# Side-chain changes in a nanobody against a crAss001_48 related protein

The target is a crAss001_48 related protein from Limosilactobacillus oris, possibly a single domain of it: MSAKETVNDFIQGVKAGKYEVVASTVDTFSGQPEFTFTVNVKKDLELLERLEDEFNDLSEKRERLDRFMSKNVFAGLSQEERYAMFRQHDGMTDYMVALNKRIELIKKRSIQQF

The starting nanobody, numbered sequentially like the target, is: QVQLVESGGGLVQAGGSLRLSCAASGFTFSDYIMYWYRQAPGKEREWVAAINSSGSDTEYADSVKGRFTISRDNAKNTVYLQMNSLKPEDTAVYYCYVYSRGAYWGQGTQVTVSA

In silico complex, binder last:
Amino acid sequence: MSAKETVNDFIQGVKAGKYEVVASTVDTFSGQPEFTFTVNVKKDLELLERLEDEFNDLSEKRERLDRFMSKNVFAGLSQEERYAMFRQHDGMTDYMVALNKRIELIKKRSIQQF
Amino acid sequence: QVQLVESGGGLVQAGGSLRLSCAASGFTFSDYIMYWYRQAPGKEREWVAAINSSGSDTEYADSVKGRFTISRDNAKNTVYLQMNSLKPEDTAVYYCYVYSRGAYWGQGTQVTVSA
């Protein structure tokens, strides 16, 4: 992508609300100003918010199950019931790991510089 | 592989104290509930204590409440059982236990409480 195309994409993205400018810097060491604009990609921020909400909701539900599984009443359940809950807890744990990884990757790409 | 290794057992007089440790490896320790069980000679293995994954919630069998304390250190992948005011009826092999994609037991550590 040419420098002219990149500048135009930045301008149009800011005008359309695709990008939110969060920082700007200027460096004059080369004898000409070099501008850097840091933006957030709005669609990625919206996705990130949804994934963080999903993670937090799942985390709360797993915490309630986790607490129940430490109680006397759980110890007194049948082996079949205990194993079903153990497997449920394993599944929720795996889901949280995957969500956290997606959140990390989206955070990295949601900030761009022009 | 999941491995659980208990230590800290031994011979102690009634009224004495022992601290058991269980070192865990092969799974993400901070995601799982940890349990202590014990088995006295001629008896079935019985639940003793549990601690949830964060360590915020603990529970005990009625026979040990007020005398035993379960704790965990998620940075060291270790669960503990502090046993105070020991009685001869606490004599047993003590096991740590986790369910992490399957049931896993440690080898056990012998606790013997003499009158």
């Amino acid at each position: 992508m040419s420098a002219k195309e990149t500048v135009n994409d930045f301008i149009q993205g800011v005008k359309a609300g695709k990008y939110e400018v969060v920082a700007s810097t200027v460096d004059t060491f080369s004898g000409q100003p070099e501008f850097t604009f840091t933006v957030n990609v709005k669609k990625d921020l919206e996705l990130l918010e949804r994934l963080e909400d999903e993670f937090n909701d799942l985390s709360e539900k797993r915490e309630r199950l986790d607490r129940f599984m430490s109680k006397n009443v759980f110890a007194g359940l049948s082996q079949e019931e205990r194993y079903a809950m153990f497997r449920q807890h394993d599944g929720m744990t795996d889901y949280m790991v995957a969500l956290n990884k997606r959140i990390e990757l989206i955070k990295k790409r949601s900030i761009q510089q022009f | 592989q999941v491995q659980l290794v208990e230590s800290g057992g031994g011979l102690v007089q009634a009224g004495g104290s022992l601290r058991l440790s269980c070192a865990a490896s092969g799974f993400t320790f901070s995601d799982y509930i940890m349990y202590w069980y014990r088995q006295a000679p001629g008896k079935e293995r019985e639940w003793v204590a549990a601690i949830n994954s964060s360590g915020s919630d603990t529970e005990y069998a009625d026979s040990v409440k007020g005398r035993f304390t379960i704790s965990r250190d998620n940075a060291k992948n270790t669960v503990y059982l502090q046993m105070n005011s020991l009685k001869p009826e606490d004599t047993a092999v003590y096991y740590c236990y986790v369910y992490s994609r399957g049931a896993y037991w440690g080898q056990g550590t012998q606790v013997t409480v003499s009158a």

All structures and binding effects described here are predicted by computation, and none is measured experimentally.

1. The first mutant combines Asp31Ser and Ile33Asn in the binder's CDR1. Asp31 forms a salt bridge with target Arg62 and rests on Thr93, while Ile33 lies against target Asp66, Met69, Ser70 and His89. Predicted binding is weaker, and the starting design remains the parent sequence. Ser31 only grazes the target, and Asn33 retains just Asp66, with a hydrogen bond to its backbone. Either loss of contact could be responsible.

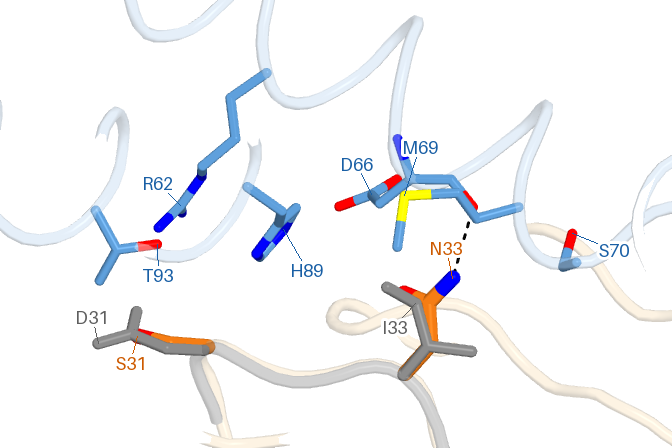
Asp31Ser and Ile33Asn are shown near target Arg62, Asp66, Met69 and His89, with old side chains gray, new ones orange and target residues blue. Only one of the repeated predictions is pictured each time, with dashes for its possible hydrogen bonds; some don't hold up in repeat predictions, and the text doesn't count them.

2. Asp57Gln in CDR2 is paired with Tyr97Ile in CDR3. Asp57 touches target Arg67 and pairs with the charge of Lys71; Tyr97 brushes target Tyr83 and Phe86. The mutant has far weaker predicted binding and is set aside. It has no reliable modelled placement, so blaming either the lost charge or the lost ring would be conjecture.

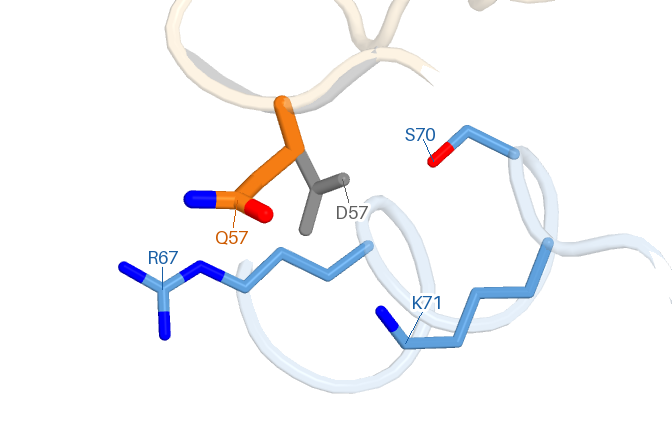
Asp57Gln is shown by target Arg67, Ser70 and Lys71, with the mutant overlaid on the parent's pose.

3. Asp31Tyr, made alone, replaces the binder residue that bridges to target Arg62 and touches Thr93. Predicted binding is stronger, and this mutant becomes the parent sequence. Tyr31 hydrogen-bonds to Arg62 through its backbone and lies across target Thr93 and Val97. Covering this partly nonpolar surface with a ring appears to be worth more than the salt bridge.

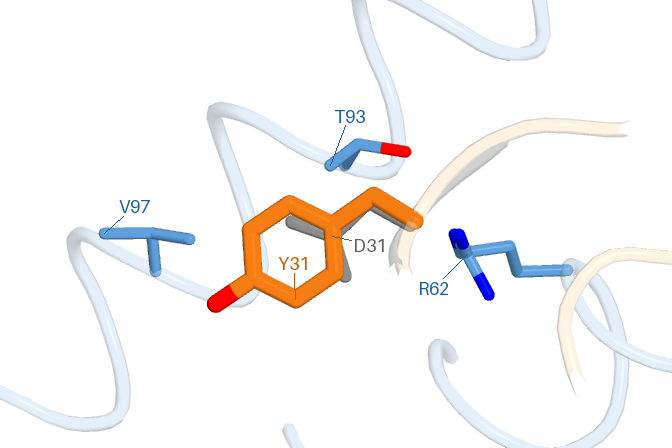
Asp31Tyr is shown with target Arg62, Thr93 and Val97.

4. Tyr31Gly removes the binder side chain lying over target Thr93 and Val97. The result is weaker predicted binding, so Tyr31 stays. Glycine preserves the backbone hydrogen bond to target Arg62 and nothing else, which suggests that the side chain itself contributes.

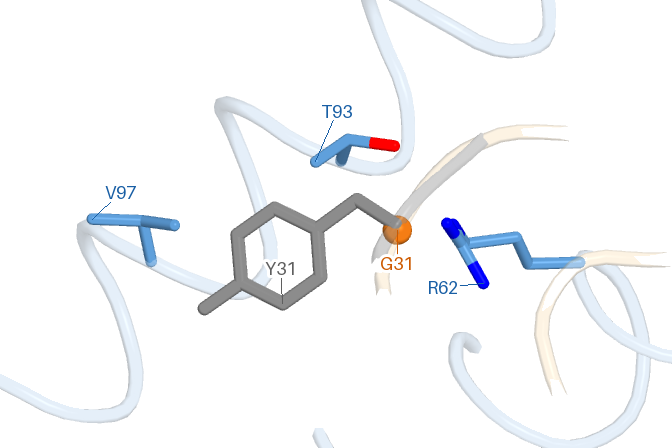
Tyr31Gly is shown beside target Arg62, Thr93 and Val97.

5. The binder changes Ile33Leu and Tyr97Phe are made together. Ile33 sits among target Asp66, Met69, Ser70 and His89, and Tyr97 now rests against target Phe86. With both changes predicted binding is stronger, and the pair enters the parent sequence. Each new residue keeps its predecessor's partners, while binder Ala103 gains contact with target Tyr83. A closer hydrophobic fit is plausible, but neither change can be credited individually.

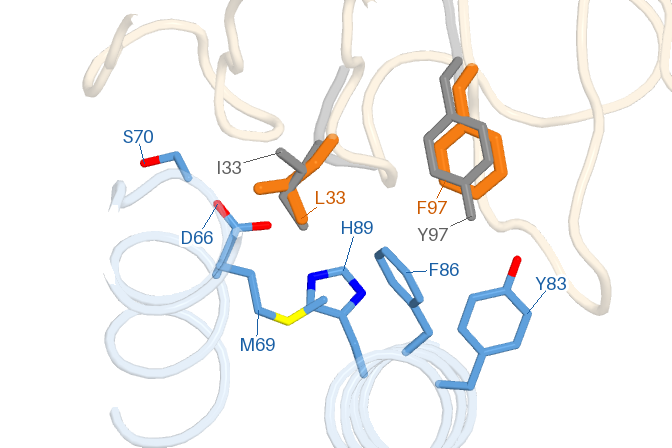
Ile33Leu and Tyr97Phe are shown with target Asp66, Met69, Ser70, Tyr83, Phe86 and His89.

6. Tyr31His puts a smaller, more polar ring where the binder's tyrosine covers target Thr93 and Val97. Predicted binding is essentially unchanged, and the parent keeps tyrosine. His31 retains Thr93 and the backbone bond to target Arg62 but no longer reaches Val97. A ring against Thr93 may therefore be sufficient.

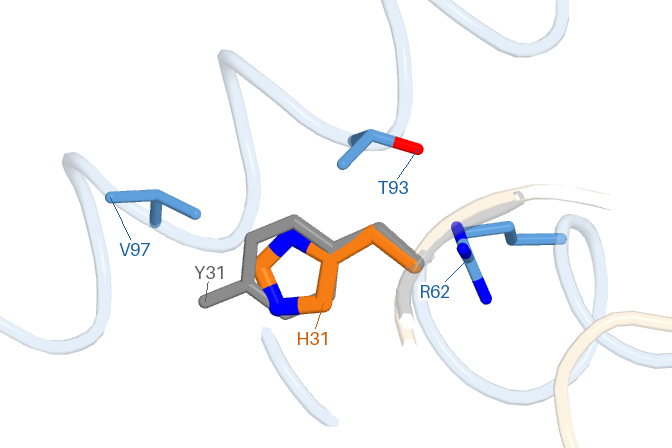
Tyr31His is shown next to target Arg62, Thr93 and Val97.

7. Ser53Val alters a CDR2 residue that hydrogen-bonds to target Asp66 through both backbone and side chain. Binding is predicted to be weaker, and serine is retained. Val53 keeps the backbone bond and touches Asp66, but it has no hydroxyl. The carboxylate probably prefers a hydrogen-bond donor to a nonpolar neighbour.

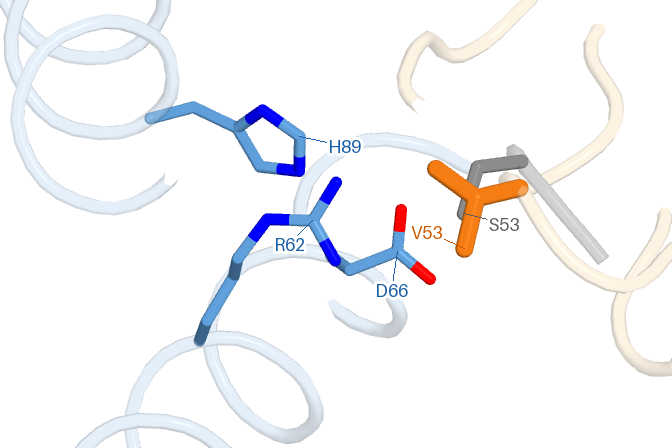
Ser53Val is shown with target Arg62, Asp66 and His89.

8. Asn52Asp and Ser53Asp replace adjacent binder residues that both hydrogen-bond to target Asp66. Far weaker predicted binding follows, and neither is kept. Asp52 makes no persistent contact, while Asp53 forms a salt bridge with target Arg62 but lies close to the negative Asp66. Binder Tyr35 also loses target Phe74. Lost hydrogen bonds and charge repulsion likely outweigh the new bridge.

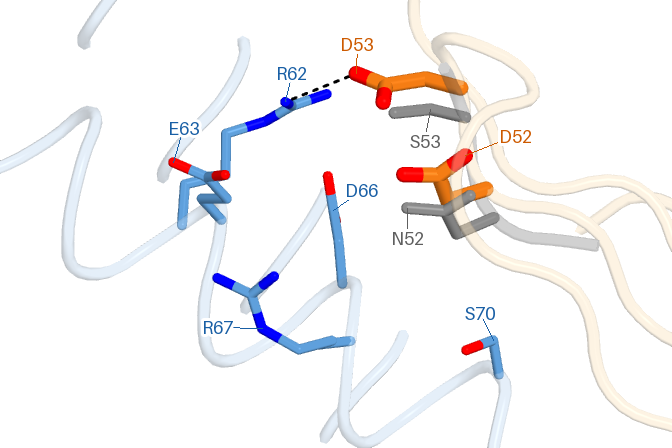
Asn52Asp and Ser53Asp are shown among target Arg62, Glu63, Asp66, Arg67 and Ser70.

9. Ser56Ile enlarges a CDR2 residue that only skims target Glu63. The change makes little difference to predicted binding and is not adopted. Ile56 finds no lasting partner, as would be expected at the rim of the interface.

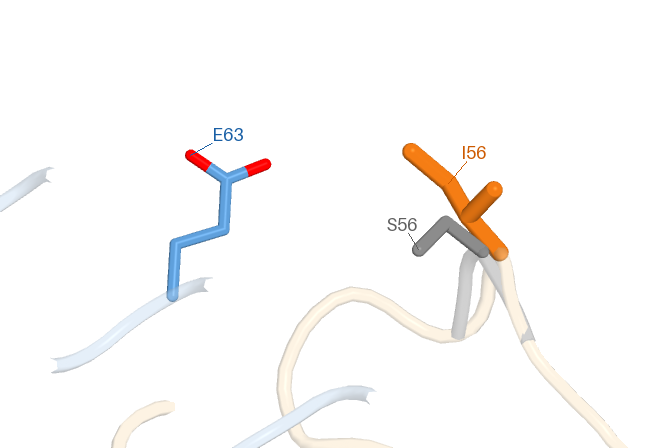
Ser56Ile is shown near target Glu63.

10. Ile51Val shortens a CDR2 side chain in marginal contact with target Ser70. Predicted binding stays about level, and the parent sequence stands. Val51 is just as lightly engaged, so the extra methylene group seems to offer the interface little.

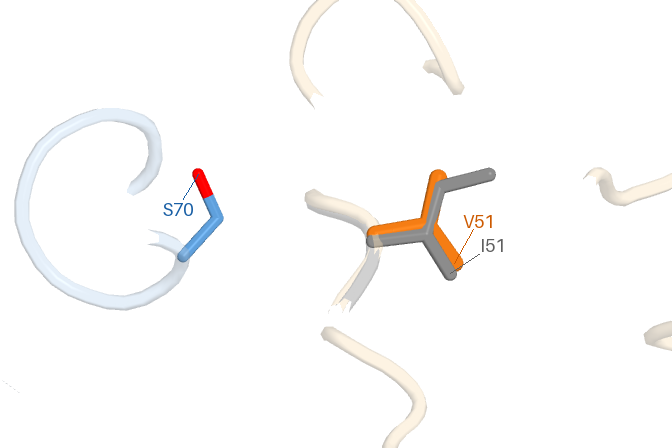
Ile51Val is shown near target Ser70.

11. This mutant carries Leu33Phe and Ser53Arg. Binder Leu33 nestles among target Asp66, Met69, Ser70 and His89, and binder Ser53 hydrogen-bonds to Asp66. Predicted binding is much weaker, and both changes are dropped. The complex cannot be modelled with confidence. Larger side chains may crowd the region around Asp66, even though arginine complements its charge, but their effects cannot be separated.

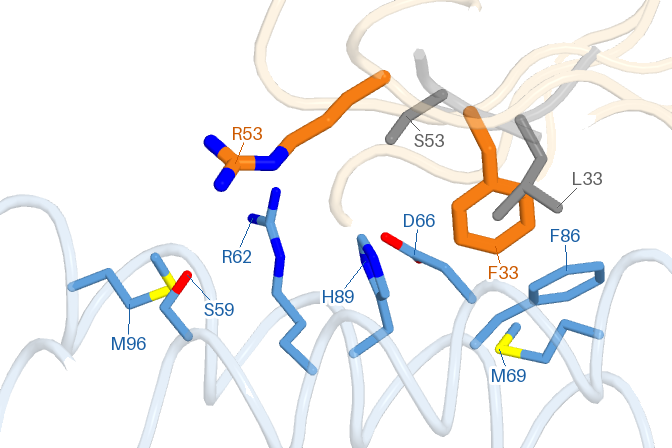
Leu33Phe and Ser53Arg are shown with target residues including Arg62, Asp66, Met69 and His89.

12. Tyr99Met replaces a CDR3 ring that lies against target Tyr83, Phe86, Arg87 and Asp90. This single change leaves predicted binding far weaker, so Tyr99 remains. Met99 reaches only Tyr83 and Phe86. Elsewhere, binder Tyr35, Phe97 and Ala103 lose their respective contacts with target Phe74, Phe86 and Tyr83. The broad, rigid ring apparently seats a whole cluster in a way that a flexible hydrophobic chain cannot.

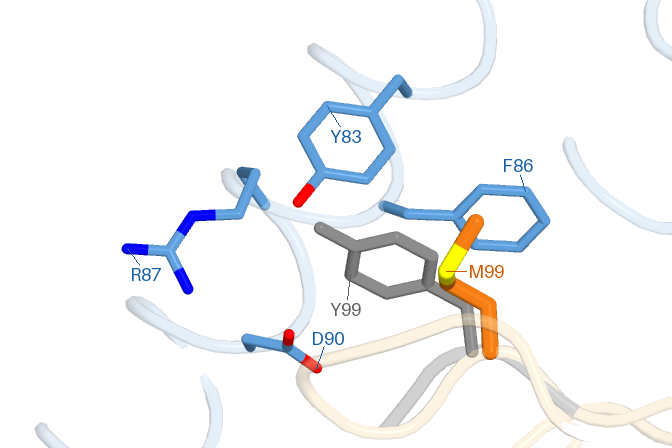
Tyr99Met is shown against target Tyr83, Phe86, Arg87 and Asp90.

13. Leu33Ser is combined with Asn52Asp. Binder Leu33 covers target Asp66, Met69, Ser70 and His89, while binder Asn52 hydrogen-bonds to Asp66. The pair gives much weaker predicted binding and is discarded. Ser33 hydrogen-bonds to Asp66 but gives up the other partners, and Asp52 touches target Arg67 while sitting near the like charge of Asp66. Binder Tyr31 and Tyr32 gain contacts around target His89 and Asp90, but target Val97 and Phe74 lose theirs with binder Tyr31 and Tyr35. The new polar contacts probably cannot offset repulsion and lost nonpolar burial.

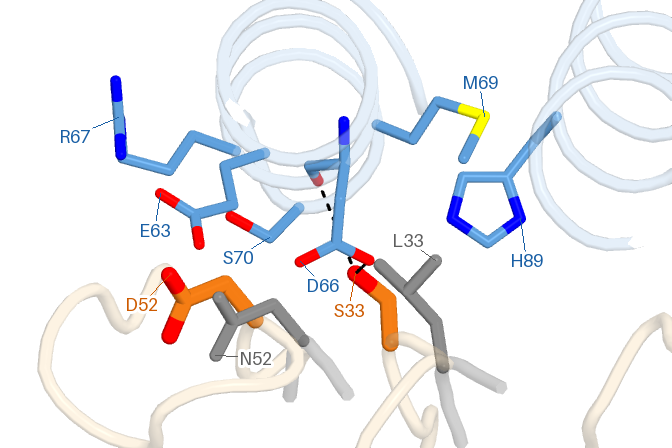
Leu33Ser and Asn52Asp are shown with target residues including Asp66, Arg67, Met69 and His89.

14. Arg101Pro changes a CDR3 residue that forms a salt bridge with target Asp94 and a backbone hydrogen bond with Asp90. With proline, predicted binding is weaker, and arginine is kept. Pro101 merely leans on Asp90, which gains a hydrogen bond from binder Tyr32 but loses contact with binder Tyr99. Proline has neither a positive charge nor a backbone NH, and both probably matter beside these acidic residues.

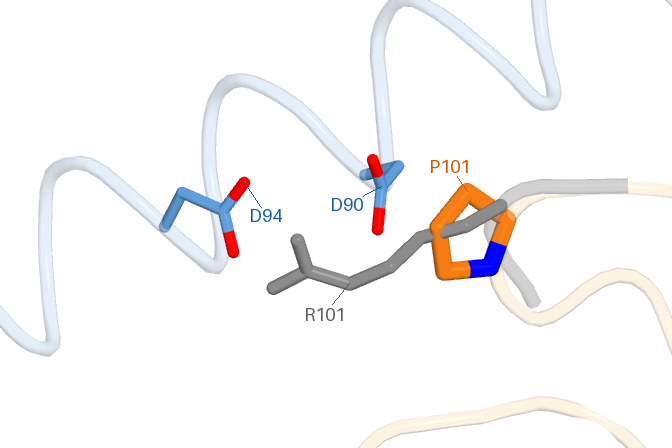
Arg101Pro is shown with target Asp90 and Asp94.

15. Tyr31Ile and Tyr99Lys replace the binder rings resting, respectively, on target Thr93 and Val97 and on target Tyr83, Phe86, Arg87 and Asp90. Binding is predicted to be far weaker, leaving the parent sequence in place. No dependable binding arrangement emerges. The methionine mutant suggests that losing Tyr99 could be enough, although Ile31 may also contribute.

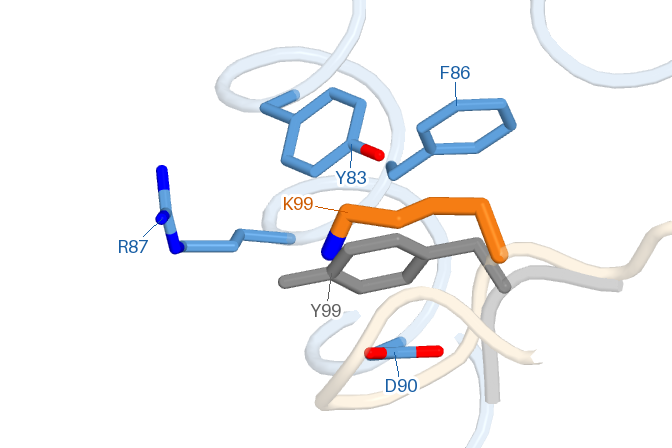
Tyr99Lys is shown by target Tyr83, Phe86, Arg87 and Asp90, with the mutant superimposed on the parent's pose.

16. Glu59Asp shortens a CDR2 side chain that lies against target Lys71 and Asn72. The mutant shows stronger predicted binding and becomes the parent sequence. Asp59 keeps both partners and adds a hydrogen bond to the Asn72 backbone. Target Lys71 also gains close contact with binder Asp57 and a hydrogen bond with the backbone of binder Thr58. The shorter acid seems to let this stretch settle nearer the target.

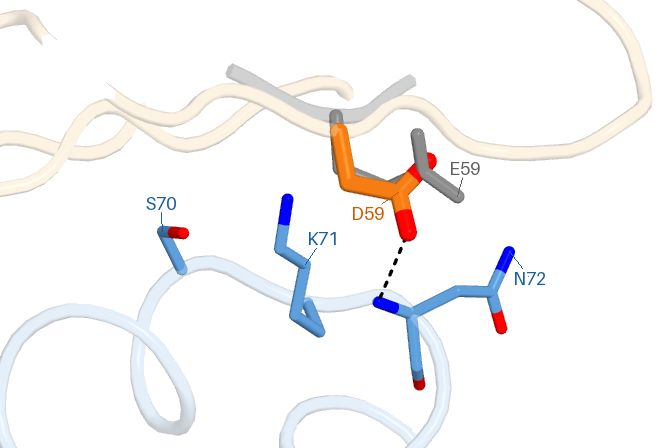
Glu59Asp is shown beside target Ser70, Lys71 and Asn72.

17. Asp57Ser is made together with Arg101Lys. Binder Asp57 touches target Arg67 and forms a salt bridge with Lys71, while binder Arg101 engages target Asp90 and Asp94. Predicted binding is about the same, and the parent is retained. Ser57 still touches Arg67 and hydrogen-bonds to target Ser70 and Lys71, and Lys101 reproduces the arginine's interactions. Hydrogen bonds may substitute for the salt bridge at position 57, although opposing effects of the two changes cannot be excluded.

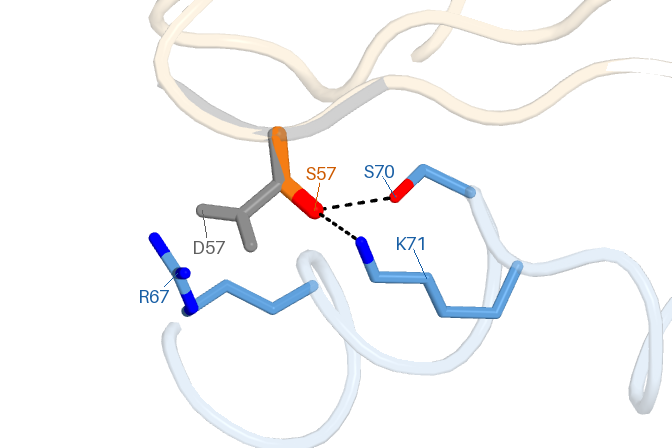
Asp57Ser is shown with target Arg67, Ser70 and Lys71.

The best design overall is mutant 16, which carries Asp31Tyr, Ile33Leu, Glu59Asp and Tyr97Phe. Its interface is modelled with confidence, and its predicted binding is far stronger than that of the starting nanobody. Its sequence is: QVQLVESGGGLVQAGGSLRLSCAASGFTFSYYLMYWYRQAPGKEREWVAAINSSGSDTDYADSVKGRFTISRDNAKNTVYLQMNSLKPEDTAVYYCFVYSRGAYWGQGTQVTVSA

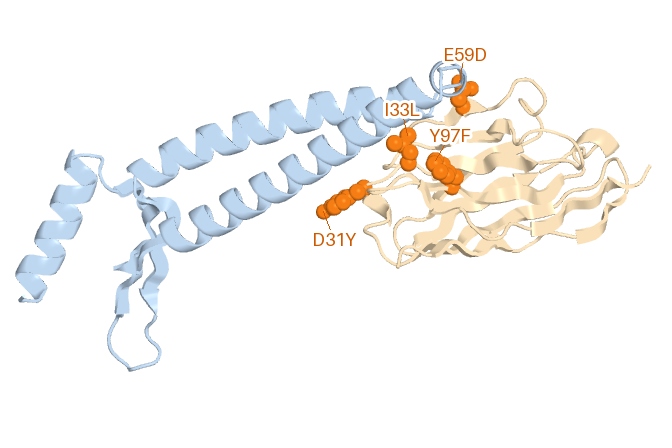
The whole final complex is shown with the target pale blue, the binder pale orange and the side chains that differ from the start as orange spheres.

Against this largely helical site, the predictions favor aromatic coverage combined with compact polar partners. Binder position 99 needs a ring such as tyrosine against target Tyr83, Phe86 and Arg87, with Phe97 and Tyr35 alongside. Position 31 suits tyrosine or histidine over target Thr93. Position 33 appears to suit a medium-sized aliphatic residue such as leucine by target Met69 and His89, though it is only ever changed alongside another position.

Among the polar contacts, the predictions favor small, neutral hydrogen-bond donors at binder positions 52 and 53 for target Asp66, and arginine or lysine at 101 for target Asp94. Aspartate is preferred to glutamate at binder position 59, beside target Lys71 and Asn72, while 57 appears to accept aspartate or serine. Binder positions 51 and 56 are indifferent to the changes tried. The features to avoid are negative charge, and probably bulk, near target Asp66, along with loss of the ring at binder position 99, glycine at 31, valine at 53 and proline at 101.